The target was a STAS/SEC14 domain-containing protein from Bacteroidota.

Target sequence: MKNNLLYKIKKDSKGDYLYIKSDDIITLESKINLLESFKNNKALPRNLRIFDSAGSSKLSFTLSGVRELMKKATEVTEEFDSIKYAIILNTALYVAYVIFAETITANSKFSIKVFSTLKAAKIWLEK

Starting minibinder sequence: MFEKLKKSMQKYIDEQPENKLPEQKKMFEKALEKFKNRLNELSDENEIGETEVVIKATEEILKELSK

Computed backbone of the complex, before any changes:
């Protein structure tokens, strides 16, 4: 059921984290909707950890869209102590987009990081 | 911004073993081509500047991978 389930809650040695299996095409609105779902959600940990398995997905938006999305992410993160968002991507254009996002959010409570392997992403989320 | 982008790109590449470097190089070559094409379509000075920085960082990473 694509787009009917925003995330699943899973556990590791540090507690709960969110697992996302991204669609083949990732839209700006789908990620805005995800971030909106975190607002006023007291059930989520205040140190939220997110694992997004995007793989070869395509992003349907531009660098200005990335900037808009990161503004939303930092705004939503005001309710949290921190949010860590690990995304696994192997599509070079979209890897560059997420690295841009990492850079513009470097000093915020919202951290996003792109990885080429499951192992690297899991290690970062467990820190 | 430029230095932080380069550092992050290098770290992404370093996550994989050396035998994956040819694939990584092809990935970033493709991305560079798309960014350059995108640059020709832009009119907003801030978007142009941001895209130019990403292009420059990608070009530098490709130089390092070619050594």
């Amino acid at each position: 059921m694509k787009n009917n389930l925003l995330y699943k809650i899973k556990k590791d040695s540090k507690g709960d984290y969110l697992y996302i299996k991204s669609d083949d095409i990732i839209t700006l609105e789908s990620k805005i909707n995800l971030l909106e779902s975190f607002k006023n959600n007291k059930a989520l940990p205040r140190n939220l950890r997110i694992f997004d398995s995007a793989g070869s997905s395509k992003l349907s938006f531009t660098l200005s869209g990335v900037r808009e999305l990161m503004k939303k992410a930092t705004e939503v993160t005001e309710e949290f102590d921190s949010i860590k968002y690990a995304i696994i991507l192997n599509t070079a254009l979209y890897v560059a987009y997420v690295i841009f996002a990492e850079t513009i959010t470097a000093n915020s409570k919202f951290s996003i990081k792109v990885f080429s392997t499951l192992k690297a992403a899991k290690i970062w989320l467990e820190k | 911004m430029f230095e932080k982008l380069k550092k992050s790109m290098q770290k992404y590449i370093d996550e994989q073993p050396e035998n994956k470097l040819p694939e990584q190089k092809k990935m970033f070559e493709k991305a560079l081509e798309k960014f350059k094409n995108r640059l020709n379509e832009l009119s907003d000075e801030n978007e142009i500047g941001e895209t130019e920085v990403v292009i420059k960082a990608t070009e530098e990473i490709l130089k390092e991978l070619s050594k």

Every structure and every verdict on binding here came from computation, with nothing measured at the bench.

## Candidate 1: Glu50Asp

We began with Glu50Asp, in the binder's third helix. The starting design could not be placed reliably on the target, so there were no contacts to assign to Glu50.

The substitution was expected to enhance affinity greatly, and this candidate became the incumbent. The binder now had a defined position, with Asp50 lying against the target's Leu63 and Phe100 and forming a salt bridge with its Arg67. Aspartate carries the same charge as glutamate on a side chain one carbon shorter, so the gain probably came from how the acid fitted among those residues.

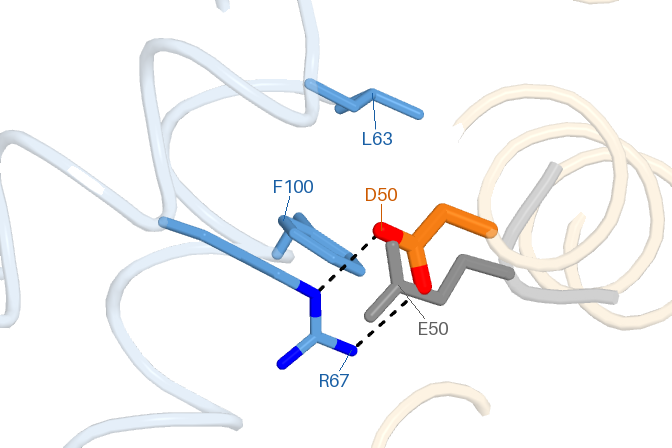
Glu50Asp beside Leu63, Arg67 and Phe100, with the old side chain in gray, the new one in orange and the target's residues in blue. Here and below, any dashes link polar atoms that lie close in one sampled model; some don't hold up in repeat predictions, and the text doesn't count them.

## Candidate 2: Glu47Leu

One turn back along that helix came Glu47Leu. Glu47 touched the target's Leu63 and hydrogen-bonded to Thr62, to Ser64, and to the backbone of Leu63 and Ser64.

A large reduction in affinity was expected, and the incumbent stayed. With leucine, the model no longer settled on a binding position. Leu63 and Ser64 lie at the start of a target helix, where exposed backbone amides welcome a carboxylate. Leucine cannot accept hydrogen bonds through its side chain, so it likely removed an anchor.

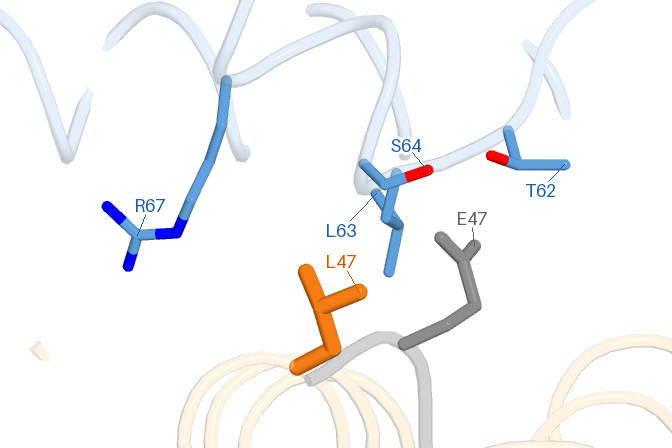
Glu47Leu, shown with target residues Thr62, Leu63, Ser64 and Arg67.

## Candidate 3: Asp50Tyr

Next, Asp50Tyr replaced the acid that paired with the target's Arg67 and rested against Leu63 and Phe100.

This was expected to reduce affinity sharply, so Asp50 remained. No dependable complex emerged. An aromatic ring might seem a good neighbor for leucine and phenylalanine, but tyrosine gave up the charge that complemented Arg67 and may also have been too bulky.

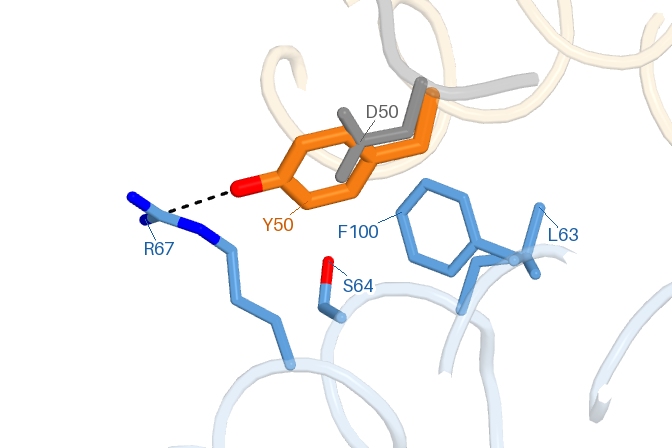
Asp50Tyr among the target's Leu63, Ser64, Arg67 and Phe100.

## Candidate 4: Gln16His

Gln16His took us to the loop after the binder's first helix, where Gln16 made a hydrogen bond to the target's Ser116.

Here the expectation was enhanced affinity, and the candidate took over as incumbent. His16 nestled against Phe115 and Ser116 and hydrogen-bonded to the Ser116 backbone, while the binder's Glu18 gained a bond to Ser116 too. Histidine offers a flat ring together with polar nitrogens, which plausibly suited a spot with an aromatic residue next to a polar one.

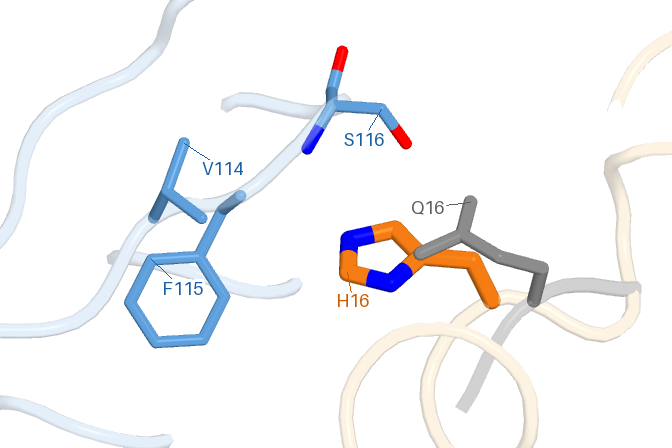
Gln16His next to Val114, Phe115 and Ser116 of the target.

## Candidate 5: Ser8Leu and Glu18Asn

Ser8Leu, in the first helix, arrived together with Glu18Asn in the loop. Ser8 had hydrogen-bonded to the target's Thr103, while Glu18 had bonded to Ser116 and touched Thr117.

Affinity was expected to stay about the same, and neither substitution was kept. Leu8 leaned on Glu102 and Thr103 without the hydrogen bond, and Asn18 found no lasting partner. Elsewhere on the binder, Lys4 took over from Met1 in touching Thr103, His16 added a bond to Ser116, and Leu5 lost Phe100. Gains and losses may have balanced, but the separate effects could not be told apart.

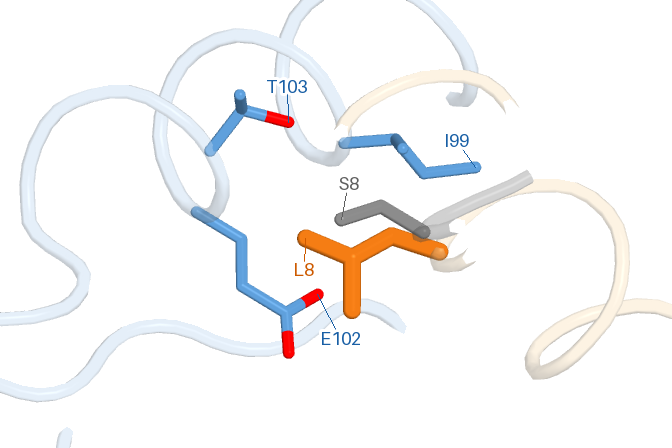
Ser8Leu with the target's Ile99, Glu102 and Thr103.

## Candidate 6: Phe35Trp and Glu47Phe

Another pair combined Phe35Trp and Glu47Phe. Phe35, in the second helix, sat in a hydrophobic patch formed by the target's Leu63, Leu93, Ala96 and Tyr97. Glu47 supplied the hydrogen bonds around Thr62, Leu63 and Ser64.

Together they were expected to reduce affinity severely, and the incumbent held. The binder's placement became uncertain again. Since leucine at position 47 had done that alone, losing the glutamate could have been enough. Tryptophan might also have crowded the patch, but it was never tried by itself.

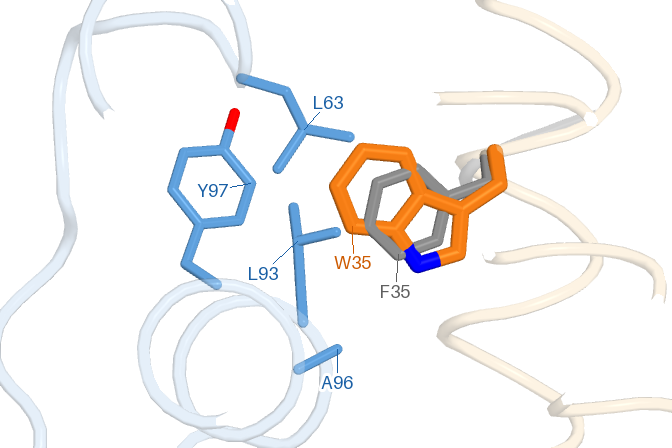
Phe35Trp and the surrounding target residues Leu63, Leu93, Ala96 and Tyr97.

## Candidate 7: Ser8Asn

We returned to the first helix with Ser8Asn, changing the serine that hydrogen-bonded to the target's Thr103.

The candidate was expected to enhance affinity and became the new incumbent. Asn8 preserved that bond and also reached Glu102. The binder's Tyr12 gained contact with Phe115, His16 added a bond to Ser116, Glu18 switched its bond from Ser116 to Thr117, and Leu5 lost Phe100. With so much shifting, the benefit may have reflected a resettling of this helix and loop more than any contact of the asparagine itself.

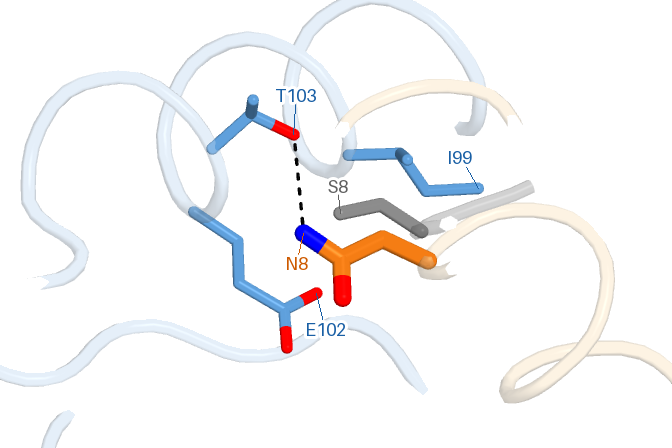
Ser8Asn near target residues Ile99, Glu102 and Thr103.

## Candidate 8: Lys4Arg

Lys4Arg exchanged one positive side chain for another near the start of the first helix. Lys4 only grazed the target's Thr103, Ala106 and Asn107.

No real change in affinity was expected, so lysine stayed. Arginine brushed the same residues just as lightly, suggesting that this edge of the interface offered its larger charged group nothing extra.

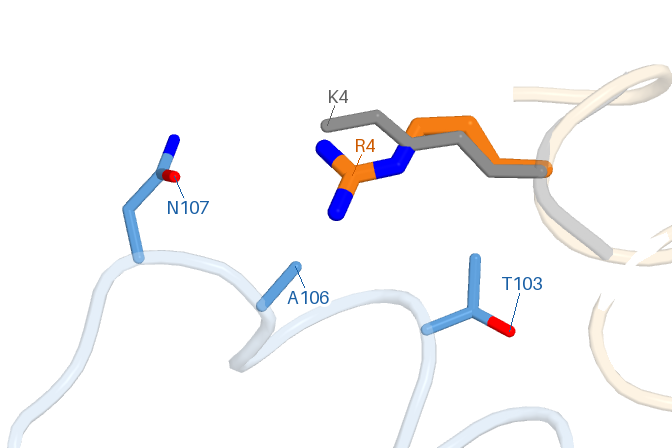
Lys4Arg alongside the target's Thr103, Ala106 and Asn107.

## Candidate 9: Met9Ile

Further along the helix, Met9Ile altered a residue that rested on the target's Ile99.

Expected affinity was essentially unchanged, and the incumbent remained. Ile9 maintained the contact, and the binder's Phe28 also came to touch Ile99. Apparently either a flexible or a branched hydrophobic side chain could cover this spot.

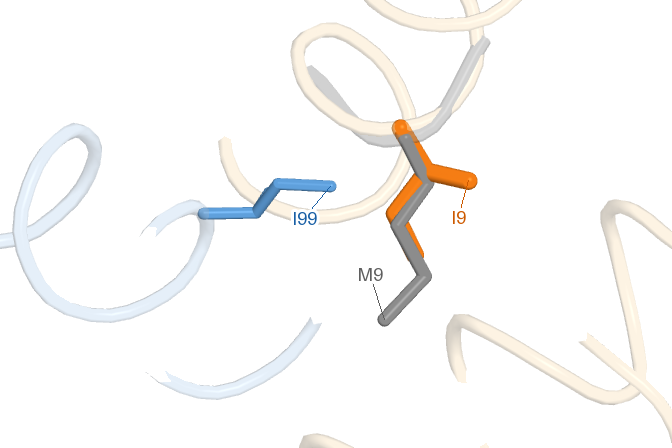
Met9Ile opposite Ile99 of the target.

## Candidate 10: Glu15Asp and Glu47Ser

Glu15Asp and Glu47Ser shortened two acidic residues at once. Glu15, at the end of the first helix, formed a salt bridge with the target's Lys113, and Glu47 held the stretch from Thr62 to Ser64.

This pair was expected to reduce affinity and was set aside. Asp15 retained the salt bridge, but Ser47 made only glancing contact with Thr62 and Ser64, although the binder's Val54 gained a contact with Leu63. Position 47 was the likelier cause, since serine lacks glutamate's reach and charge, but the pairing left that unproven.

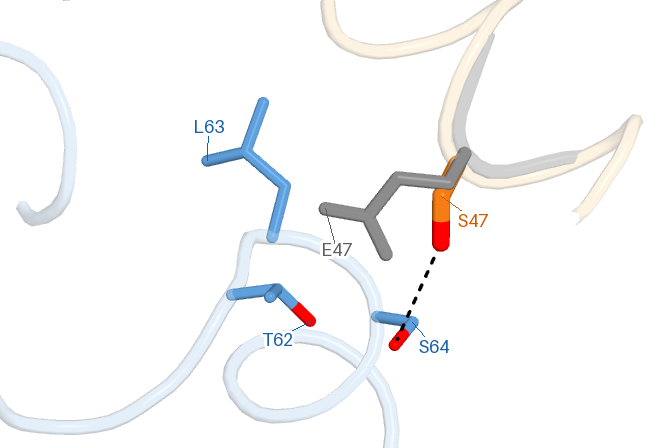
Glu47Ser facing the target's Thr62, Leu63 and Ser64.

## Candidate 11: Glu15Asn and Ala31Val

Then came Glu15Asn with Ala31Val. Glu15 was again the partner of the target's Lys113, while Ala31, in the second helix, touched Ala92.

Enhanced affinity was expected, and both substitutions passed into the incumbent. Val31 reached Ala96 as well as Ala92, and the binder's Lys30 joined in against Ala92. Asn15 gave up the salt bridge and merely skimmed Lys113, Phe115 and Ala120. The binder's loop also lost the contact of Glu18 with Thr117 and the bond from Asn19 to Ser116.

Valine may have filled space left by the target's small alanines, though neither substitution was isolated. The salt bridge, at least, appeared dispensable in this combination.

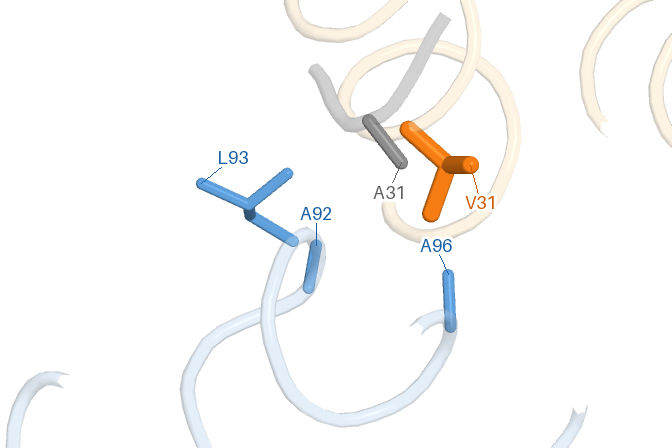
Ala31Val with target residues Ala92, Leu93 and Ala96.

## Candidate 12: Asn8Ser

Asn8Ser restored the original residue at position 8. Asn8 had been touching the target's Glu102 and hydrogen-bonding to Thr103.

The reversal was expected to leave affinity much as it was, and Asn8 was retained. Serine kept the Thr103 bond but lost Glu102, and the binder's Met1 replaced Lys4 against Thr103. Asparagine's earlier advantage thus seemed to depend on the rest of the sequence, and the contacts did not explain why.

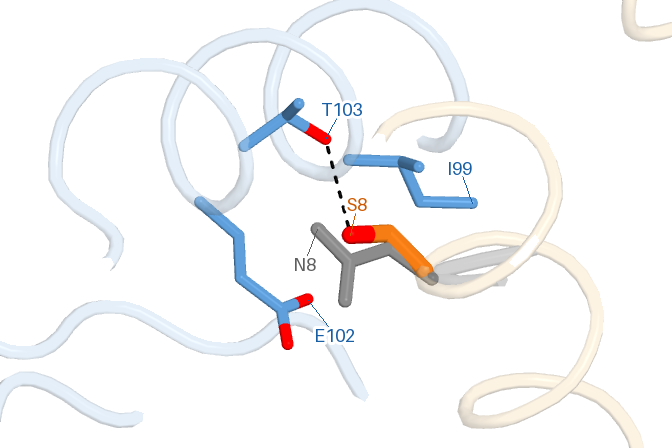
Asn8Ser beside Ile99, Glu102 and Thr103 of the target.

## Candidate 13: Leu5Gln

Leu5Gln put a polar side chain in the first helix, where leucine lay against the target's Ile99 and Thr103.

Again, affinity was expected to be about level, and the incumbent stood. Gln5 kept those contacts, reached Phe100 and hydrogen-bonded to Thr103. The new bond may simply have offset the cost of taking a polar amide out of water.

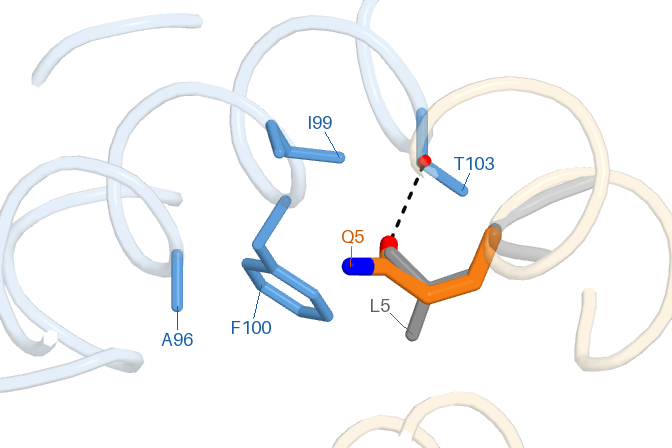
Leu5Gln amid the target's Ala96, Ile99, Phe100 and Thr103.

## Candidate 14: Asp50Glu

Asp50Glu brought back the starting residue in the third helix. Asp50 was touching the target's Leu63 and Phe100 and pairing with Arg67.

The longer acid was expected to reduce affinity, so aspartate stayed. This time the complex held together with Glu50, which kept the salt bridge and lay against Arg67 and Phe100 but lost Leu63. Charge alone was apparently not the whole story, and the shorter side chain probably fitted more snugly.

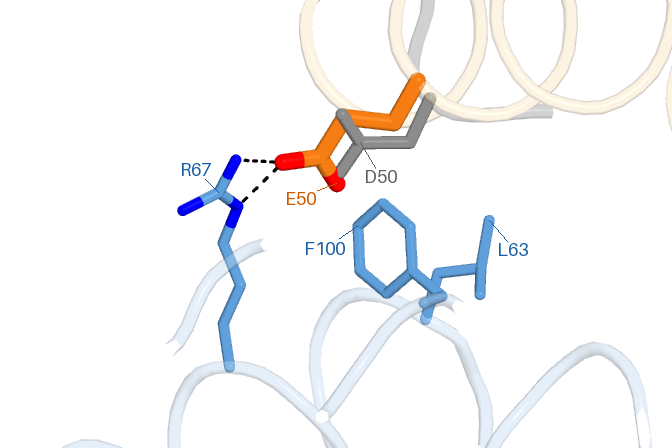
Asp50Glu, shown with the target's Leu63, Arg67 and Phe100.

## Candidate 15: His16Pro

Back in the loop, His16Pro replaced the ring that sat against the target's Phe115 and Ser116 and hydrogen-bonded to Ser116, including its backbone.

A steep reduction in affinity was expected, leaving the incumbent in place. Pro16 made no persistent contact with the target. Proline has no side-chain group for hydrogen bonding, and its rigid backbone may also have reshaped the loop.

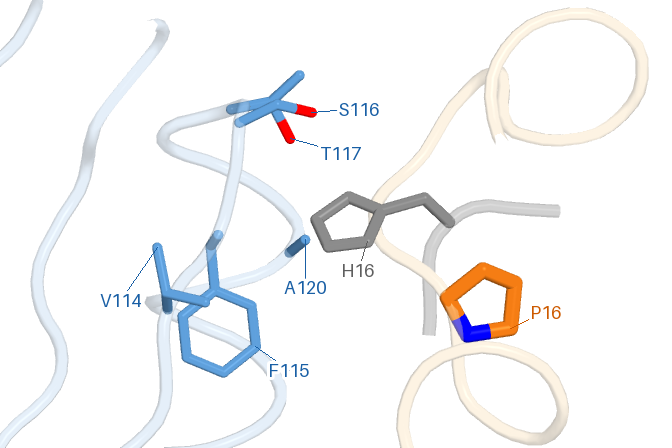
His16Pro near the target's Val114, Phe115, Ser116, Thr117 and Ala120.

## Candidate 16: His16Ile

His16Ile placed a branched hydrocarbon at the same site, where histidine met the target's Phe115 and bonded to Ser116.

It too was expected to reduce affinity greatly, and His16 was kept. Ile16 scarcely reached Ser116, and the binder's Lys30 lost contact with Ala92. Since isoleucine restricts the backbone less than proline, the shared loss of histidine's ring and hydrogen bonds was the simpler explanation for both results.

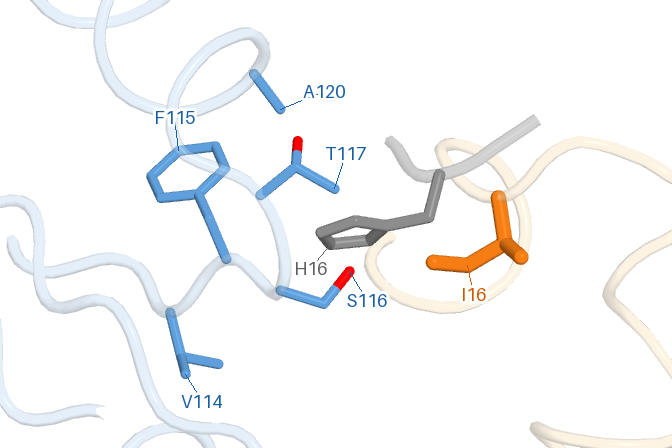
His16Ile with target residues Val114, Phe115, Ser116, Thr117 and Ala120.

## The resulting design

The best design overall was candidate 11, carrying Ser8Asn, Glu15Asn, Gln16His, Ala31Val and Glu50Asp. It had a confidently modelled interface and was expected to bind far more strongly than the starting design.

Its sequence was: MFEKLKKNMQKYIDNHPENKLPEQKKMFEKVLEKFKNRLNELSDENEIGDTEVVIKATEEILKELSK

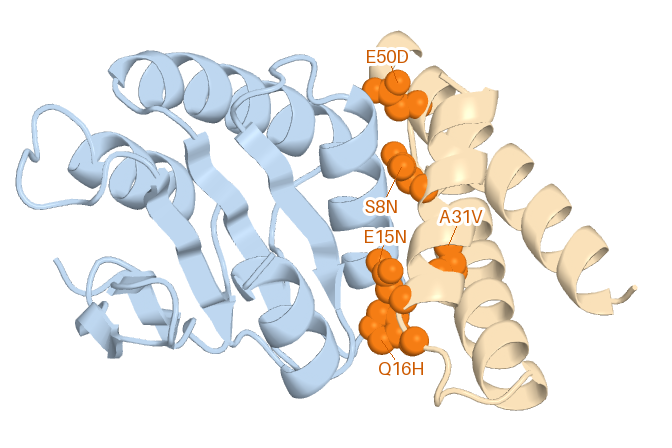
The whole final complex, with the target in pale blue, the binder in pale orange and the side chains that differ from the start as orange spheres.

## What this target wanted

The predictions favored polar anchors flanking a hydrophobic center. On one side, the binder needed a glutamate at position 47 to reach the target's Ser64 and nearby backbone, and an acid at position 50, preferably aspartate, to meet Arg67. On the other, histidine was the best residue tried at position 16, combining contact with Phe115 and hydrogen bonds to Ser116.

In between, the binder's Phe35 and Val31 covered the target's surface around Leu63, Ala92, Leu93, Ala96 and Tyr97, with Arg38 bonding to Tyr97. Leu5, Met9 and Tyr12 gathered around Ile99, though the separate contributions of these central residues were mostly untested. The first helix was fairly forgiving: it accepted arginine at 4, glutamine at 5, isoleucine at 9, and either asparagine or serine at 8 to bond with Thr103.

Above all, the predictions argued against trading the polar anchors at binder positions 16, 47 and 50 for hydrophobic side chains, even where hydrophobic target residues lay close by.